Designing a minibinder against the flagellar assembly factor FliW

Target, FliW from Bacillales: MNIQTKFHGEVSLKGATRYTFPQGIPGFEEETEWTILPINDNNVFQVFQSTNTPDVAFVVANPYTLTENYELVIDEATQEALDITSEEDVFVLTVITVKEPFNESTMNLQAPLIFNVESKKGKQMITNDESYSTREPIERTKEEN

Starting binder, 63 residues: SNRIRKPTKAEIEQFGPPQDPLKALRAMVDYFREIFRELGLNLDDKQVVEKINELFGNEKAQQ

Predicted complex (target, then binder):
């Protein structure tokens, strides 16, 4: 199956997993079919791309590769909606806002995208933990800097 | 509900070990600059970043 994308052009989904977001995401409730596309040879940042709407895509990254202290409680509604039977089948992405200078770039830790690789379903879950921000600065743990 | 505090098996398979995010941002911005250059756009870092956010972040449409 080939899809159209604004940035990547025509892309074959051969070898790429399609995820169904039955409720879409907030602001894009009609976008129920998505994939994750690489940007370059680096796996840190990727594109969360609607398979139906070429203009709808987001730069995303896994928050655990960017910060060591992110703790997430996946609520029962999300576990049920995604048919989660094992936490080891879950991965998490956050929407990234790229900034110049780069150290001002942010990640949305309040509303992670939750994926189940077994059921091929996902959801943007709004966390109740008010200590996380929609615009959390990107950081990595630096032992020497 | 269980708390997720560590990378899961799926996350390790998808993303690998932690990397320097600032180096990764530099690499990504340089990659987009080259792509935009091939499309006829000669952009500096700030302009590339603005273009990335116009292409991939619909934050304004959500407000």
């Amino acid at each position: 199956m080939n899809i159209q994308t604004k940035f990547h052009g025509e892309v074959s989904l051969k070898g790429a997993t399609r995820y169904t977001f039955p409720q879409g995401i907030p602001g894009f409730e009609e976008e129920t079919e998505w994939t994750i596309l690489p940007i370059n040879d680096n796996n840190v940042f990727q594109v969360f791309q609607s398979t139906n709407t070429p203009d709808v895509a987001f730069v995303v990254a896994n928050p655990y590769t960017l910060t060591e202290n992110y703790e997430l409680v996946i609520d029962e509604a999300t576990q049920e909606a995604l048919d989660i039977t094992s936490e080891e089948d879950v991965f998490v992405l956050t929407v990234i806002t790229v900034k110049e200078p780069f150290n001002e770039s942010t990640m949305n830790l309040q509303a992670p995208l939750i994926f189940n690789v077994e059921s091929k379903k996902g959801k943007q879950m709004i966390t109740n933990d008010e200590s996380y921000s929609t615009r959390e600065p990107i950081e990595r743990t630096k032992e020497e800097n | 509900s269980n708390r997720i505090r560590k990378p899961t098996k799926a996350e390790i398979e998808q993303f690998g070990p932690p990397q320097d995010p600032l180096k990764a941002l530099r690499a990504m911005v340089d990659y987009f600059r080259e792509i935009f250059r091939e499309l006829g756009l000669n952009l500096d870092d700030k302009q590339v970043v603005e273009k990335i956010n116009e292409l991939f972040g619909n934050e304004k449409a959500q407000q």

The site spans several patches of FliW. The binder's opening strand lies along target E71 to I74, and its first helix sits by target N62 and E88 to L93. Its remaining helices cover a largely hydrophobic surface that includes target F7, I39, F45, V98 and F102, with acidic E100 alongside.

All structures and binding outcomes here are computed, not measured. Each mutation is made in the working design, the best binder so far.

1. Binder N2, in the opening strand, only grazes target L72 to I74 and Q79. Is N2V harmful or helpful to the complex? Neither; the prediction is roughly neutral. Valine forms a backbone hydrogen bond with target I74 and rests against I74, Q79 and E87, but these contacts bring no clear benefit, and the mutation is set aside.

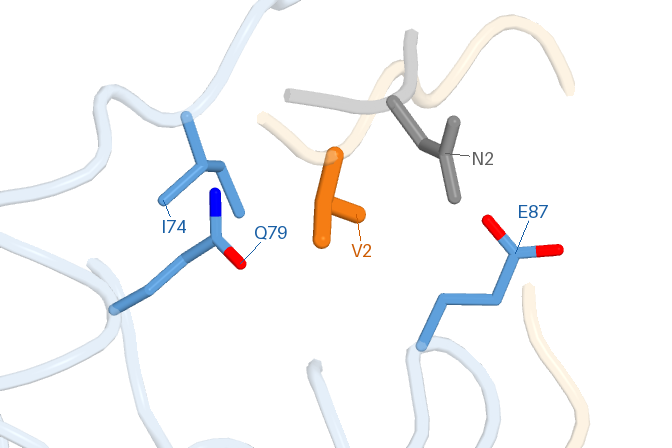
N2V beside target I74, Q79 and E87, with the old side chain gray, the new one orange and target residues blue. Throughout, dashed lines are the polar contacts of just the one model drawn; the description keeps to bonds found in a majority of the models.

2. Binder L25, in the second helix, sits against target F45, V98 and F102. If we introduce L25Y, should we expect the binder to improve? Yes, improvement is expected, and this becomes the working design. Tyrosine keeps those contacts and hydrogen bonds to target E100 and the K99 backbone. Its ring probably suits the hydrophobic patch while its hydroxyl reaches the polar rim. Elsewhere, binder R3 loses contact with target E71 and V73.

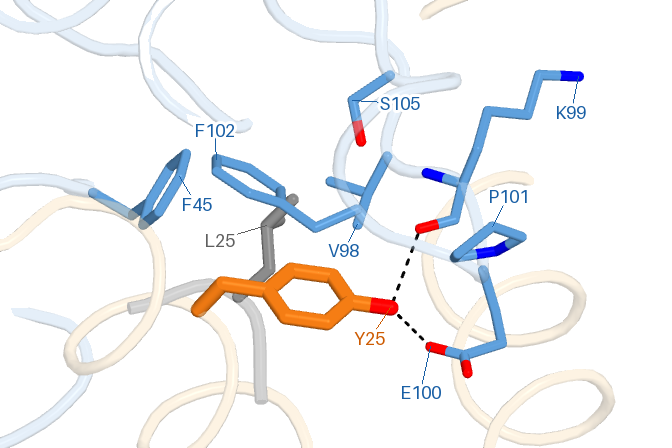
L25Y among target F45, V98, K99, E100 and F102.

3. Binder Q62, in the tail, brushes target V95, N108 and Q124. Would the Q62Y variant outcompete the working design? Plausibly not; they are predicted to be evenly matched, so Q62 stays. Tyrosine meets target P26, A111, I126 and T134, and its backbone hydrogen bonds to N108. The contacts do not explain why no gain follows.

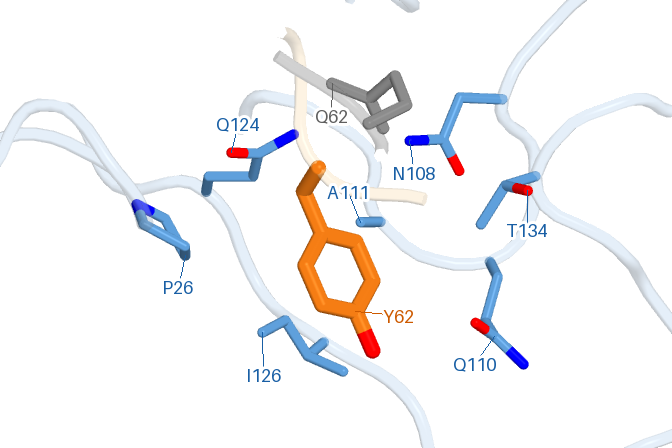
Q62Y with target P26, N108, A111, I126 and T134.

4. Binder P17, in a loop, hydrogen bonds through its backbone to target N43. Does P17S harm or help the complex? Neither, by prediction, and proline is retained. Serine makes the same bond, which suggests that this contact depends little on the side chain.

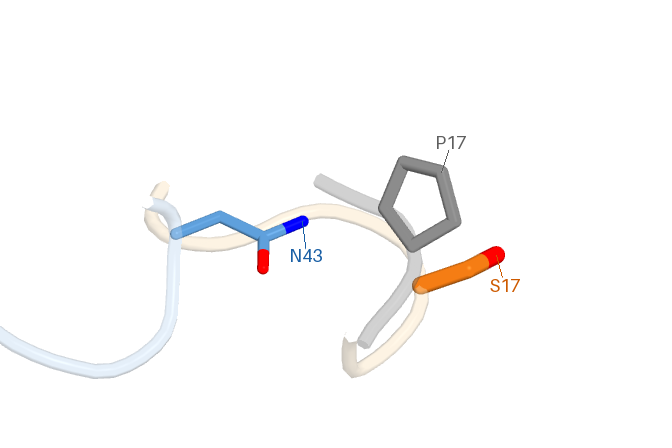
P17S next to target N43.

5. Binder Y25 lies on target F45, V98, K99 and F102 and hydrogen bonds to K99 and E100. Should we expect Y25I to improve the binder? No, expect a decline. Isoleucine keeps target F45 and F102 and adds I138, but gives up V98 and the hydrogen bonds. Hydrophobicity alone seems unable to replace tyrosine's reach and hydroxyl.

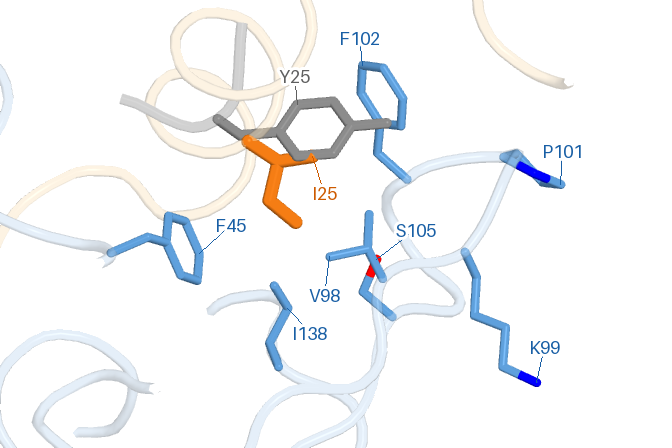
Y25I among target F45, V98, K99, F102 and I138.

6. In the working design, binder N2 rests against target E68. Would the N2V variant, now alongside Y25, outcompete it? Yes, the prediction is that it would, and N2V+L25Y becomes the working design. Valine again pairs its backbone with target I74 and contacts I74, Q79 and E87, while binder R3 gains target V73 and binder I4 gains target Y64. The starting binder already has those neighboring contacts, so valine may help here by reseating a strand that has shifted.

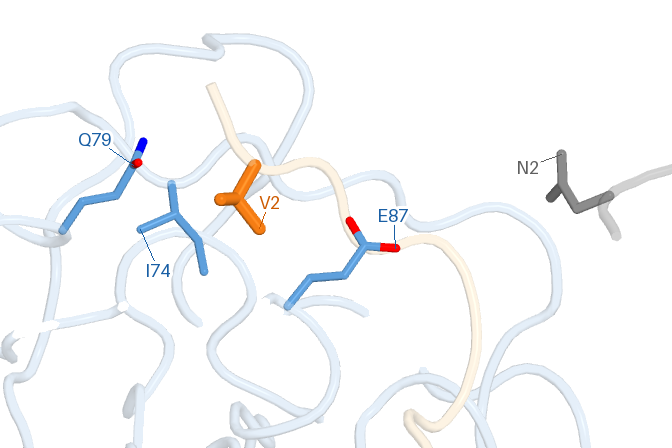
N2V near target I74, Q79 and E87, with the old binder laid onto the new pose.

7. Binder Y25 spans target F45, V98 and F102 and bonds to K99 and E100. Is Y25E harmful or helpful to the complex? Harmful, by a large predicted margin. Of these partners, glutamate keeps only F102. The likely cost is lost packing and hydrogen bonding, compounded by a negative charge near hydrophobic residues and target E100.

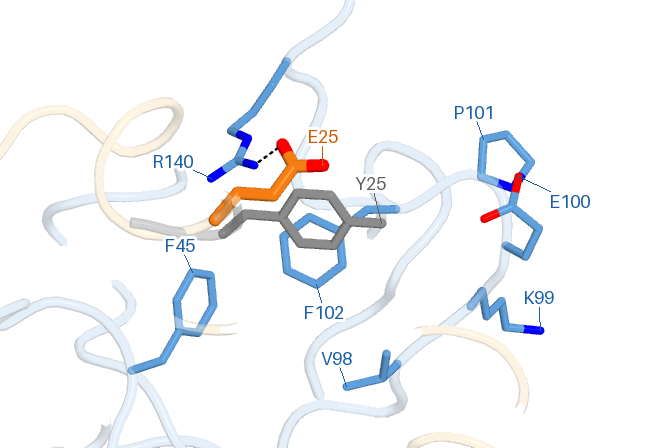
Y25E with target F45, V98, K99, E100 and F102.

8. Y25V replaces the same binder tyrosine, with its contacts to target F45, V98, K99, E100 and F102. Should we expect an improvement? No, a decline is predicted. Valine reaches only target F45 and F102. Like isoleucine, it branches close to the backbone, lacks a hydroxyl and appears too short to span the patch.

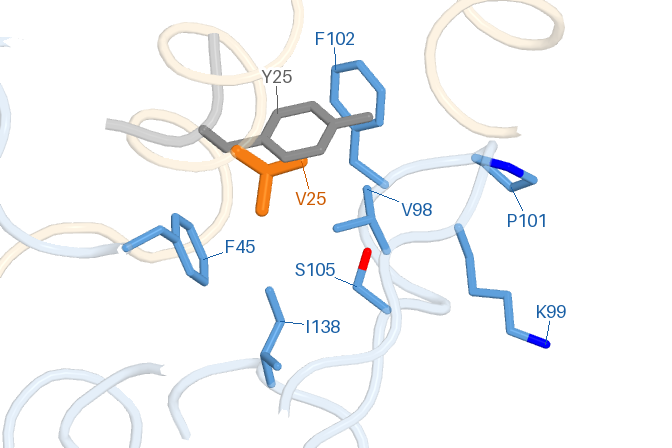
Y25V among target F45, V98, K99 and F102.

9. Binder E11, in the first helix, touches target N62 and F91 and hydrogen bonds to N62. Would the E11Y variant outcompete the working design? Plausibly not; they look evenly matched in the prediction, so E11 stays. Tyrosine keeps the packing and bonds to the backbone of target N43 instead, perhaps an even trade.

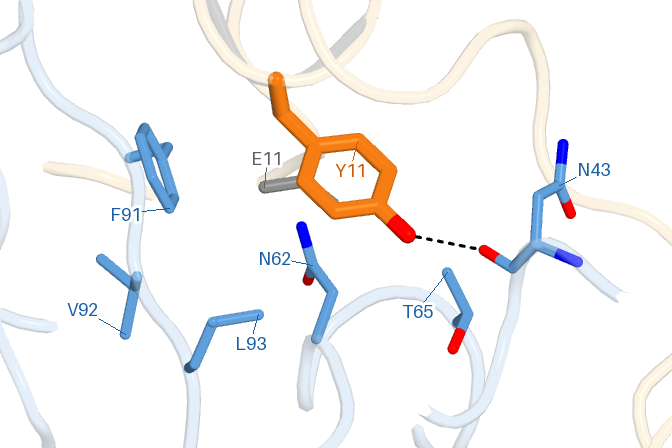
E11Y beside target N43, N62 and F91.

10. Binder L22, in the second helix, leans on target F102. Is L22K harmful or helpful? It is predicted to be harmful. Lysine only skims target F102 and N145, probably because a flexible, charged side chain covers an aromatic ring less well than leucine does.

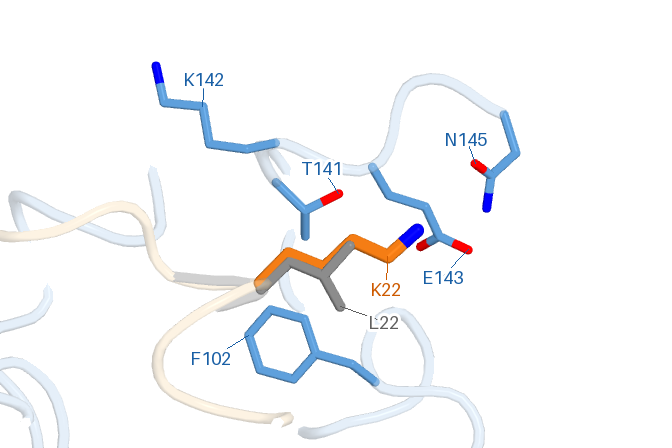
L22K near target F102 and N145.

11. Binder A10, in the first helix, nestles against target D89, F91 and V117 and shares a backbone hydrogen bond with E88. If we introduce A10L, should the binder improve? No, expect a decline. Leucine retains only target V117, and nearby binder T8, E11 and F15 also lose some packing. The extra bulk probably keeps the helix from sitting close.

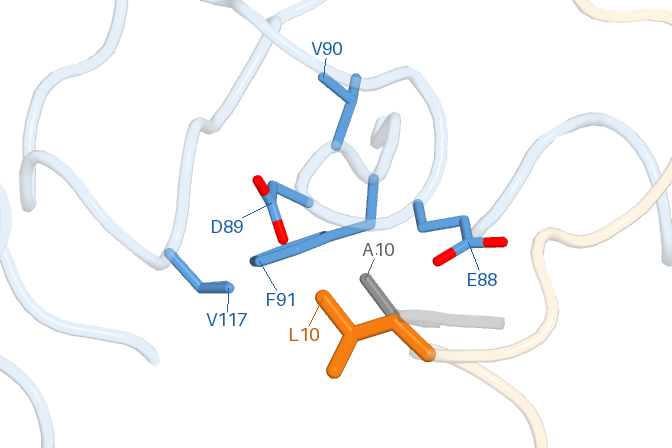
A10L with target E88, D89, F91 and V117.

12. Binder F15, in the first helix, contacts target I36, Q46, F91 and L93. Would the F15M variant outcompete the working design? No, it is predicted to lose. Methionine preserves a backbone hydrogen bond to target N43 but packs only against N62. A broad, rigid ring seems to fill this mostly hydrophobic spot better than a slender chain.

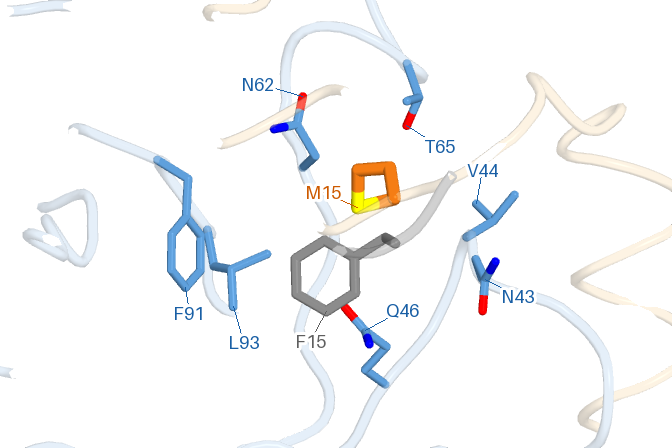
F15M among target N43, Q46, N62, F91 and L93.

13. Binder P21, early in the second helix, rests on target L66 and F102. Does P21E harm or help the complex? The prediction is severe harm. Glutamate keeps those partners and adds a hydrogen bond to target T141, so the contacts do not explain the drop. Possibly proline shapes the start of the helix, or a charge sits poorly against these hydrophobic residues.

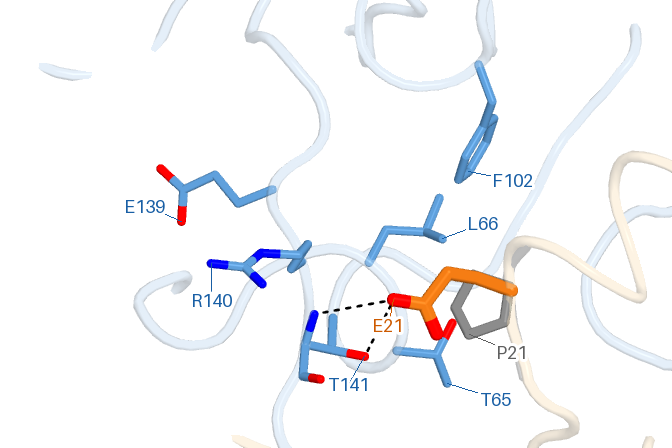
P21E beside target L66, F102 and T141.

14. Binder V2 pairs its backbone with target I74 and touches I74, Q79 and E87. Should we expect V2A to improve the binder? No, a decline is expected. Alanine merely brushes target E68, while binder R3 and I4 lose target V73 and Y64, respectively. A methyl group may be too little to hold the strand in place.

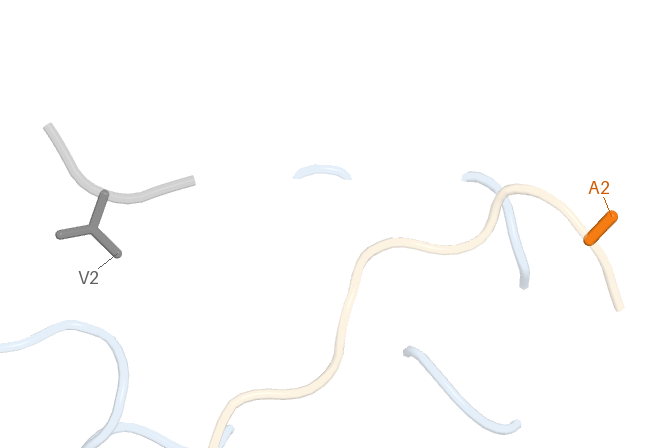
V2A, with the old binder laid onto the new pose and no target residue near enough to draw.

15. V2K replaces the same binder valine against target I74, Q79 and E87. Would this variant outcompete the working design? No, it is expected to lose. Lysine finds no lasting partner, even in acidic target E87, and the same neighboring strand contacts disappear. Valine's compact, strand-favoring shape seems more useful than length or positive charge.

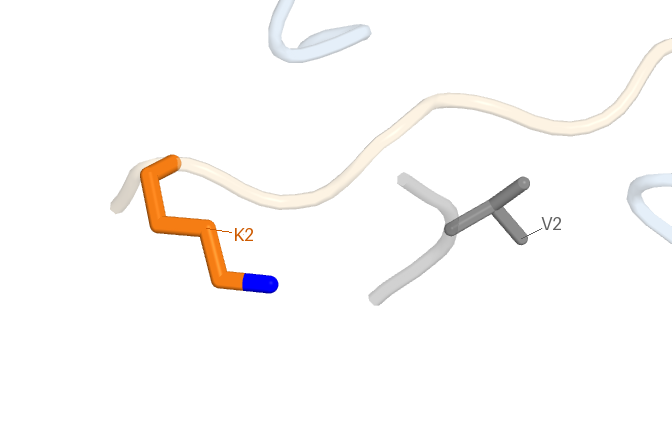
V2K, with the old binder overlaid on the new pose and no target residue within drawing distance.

16. Binder K6, in the loop after the strand, lightly touches target Y64. Is K6V harmful or helpful? Harmful, according to the prediction. Valine makes no stable contact, and binder V2 loses its packing against target I74, binder I4 its hydrogen bond to target Y64, and binder R5 its salt bridge with target E71. The effect looks indirect, perhaps a change in how the loop positions the strand.

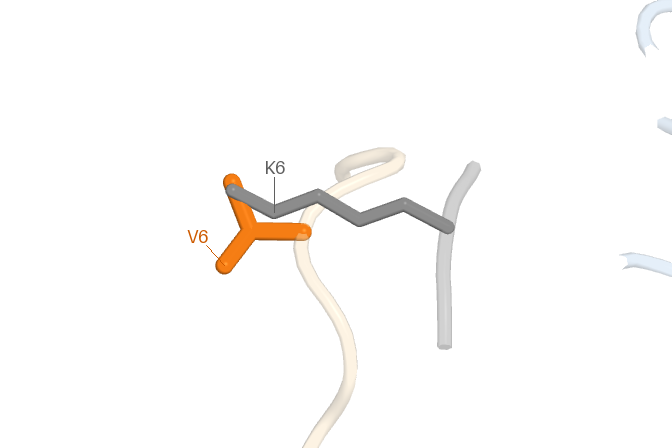
K6V, with the old binder laid onto the new pose and no target residue close enough to show.

17. Binder N58, in the tail, has only glancing contact with target F28 and D55 to F58. If we introduce N58K, should the binder improve? No, expect no meaningful change, so N58 stays. Lysine settles on no target residue, and asparagine probably has little to lose.

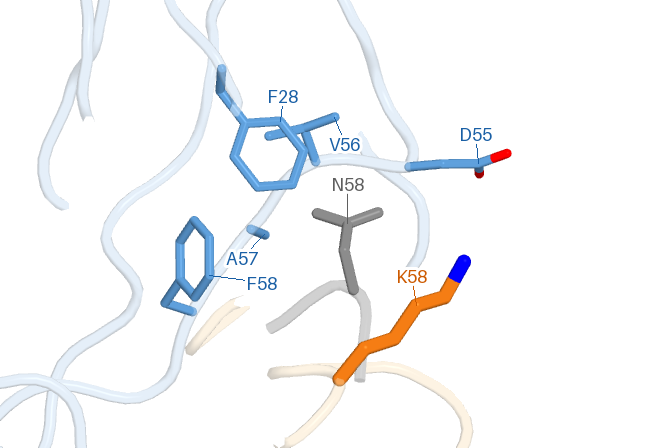
N58K near target F28, D55, V56, A57 and F58.

The best design overall is N2V+L25Y, which is predicted to be far better than the starting binder and has a confidently modelled interface.

Final binder: SVRIRKPTKAEIEQFGPPQDPLKAYRAMVDYFREIFRELGLNLDDKQVVEKINELFGNEKAQQ

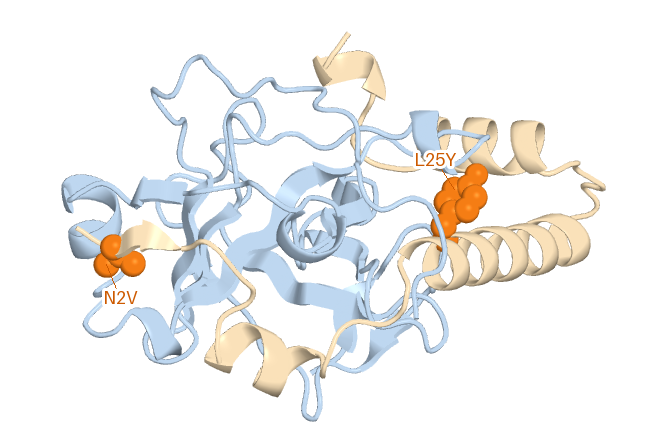
The final complex, with the target pale blue, the binder pale orange and the side chains changed by N2V+L25Y as orange spheres.

What does FliW want from a binder? The predictions favor tyrosine at binder position 25, covering target F45, V98 and F102 while hydrogen bonding to K99 and E100, with binder P21 and L22 also against target F102. With that tyrosine present, they favor valine at binder position 2, pairing the strand with target I74. In the binder's first helix, they favor a small residue at 10 and an aromatic ring at 15, both against target F91.

The predictions disfavor glutamate at binder positions 21 and 25 most of all. They also argue against lysine at 2 or 22, alanine at 2, isoleucine or valine at 25, leucine at 10 and methionine at 15. Binder positions 11, 17, 58 and 62 tolerate the substitutions tried, without gain. Sparse contact is no guarantee of such freedom, since binder K6 hardly meets the target and is still favored over valine.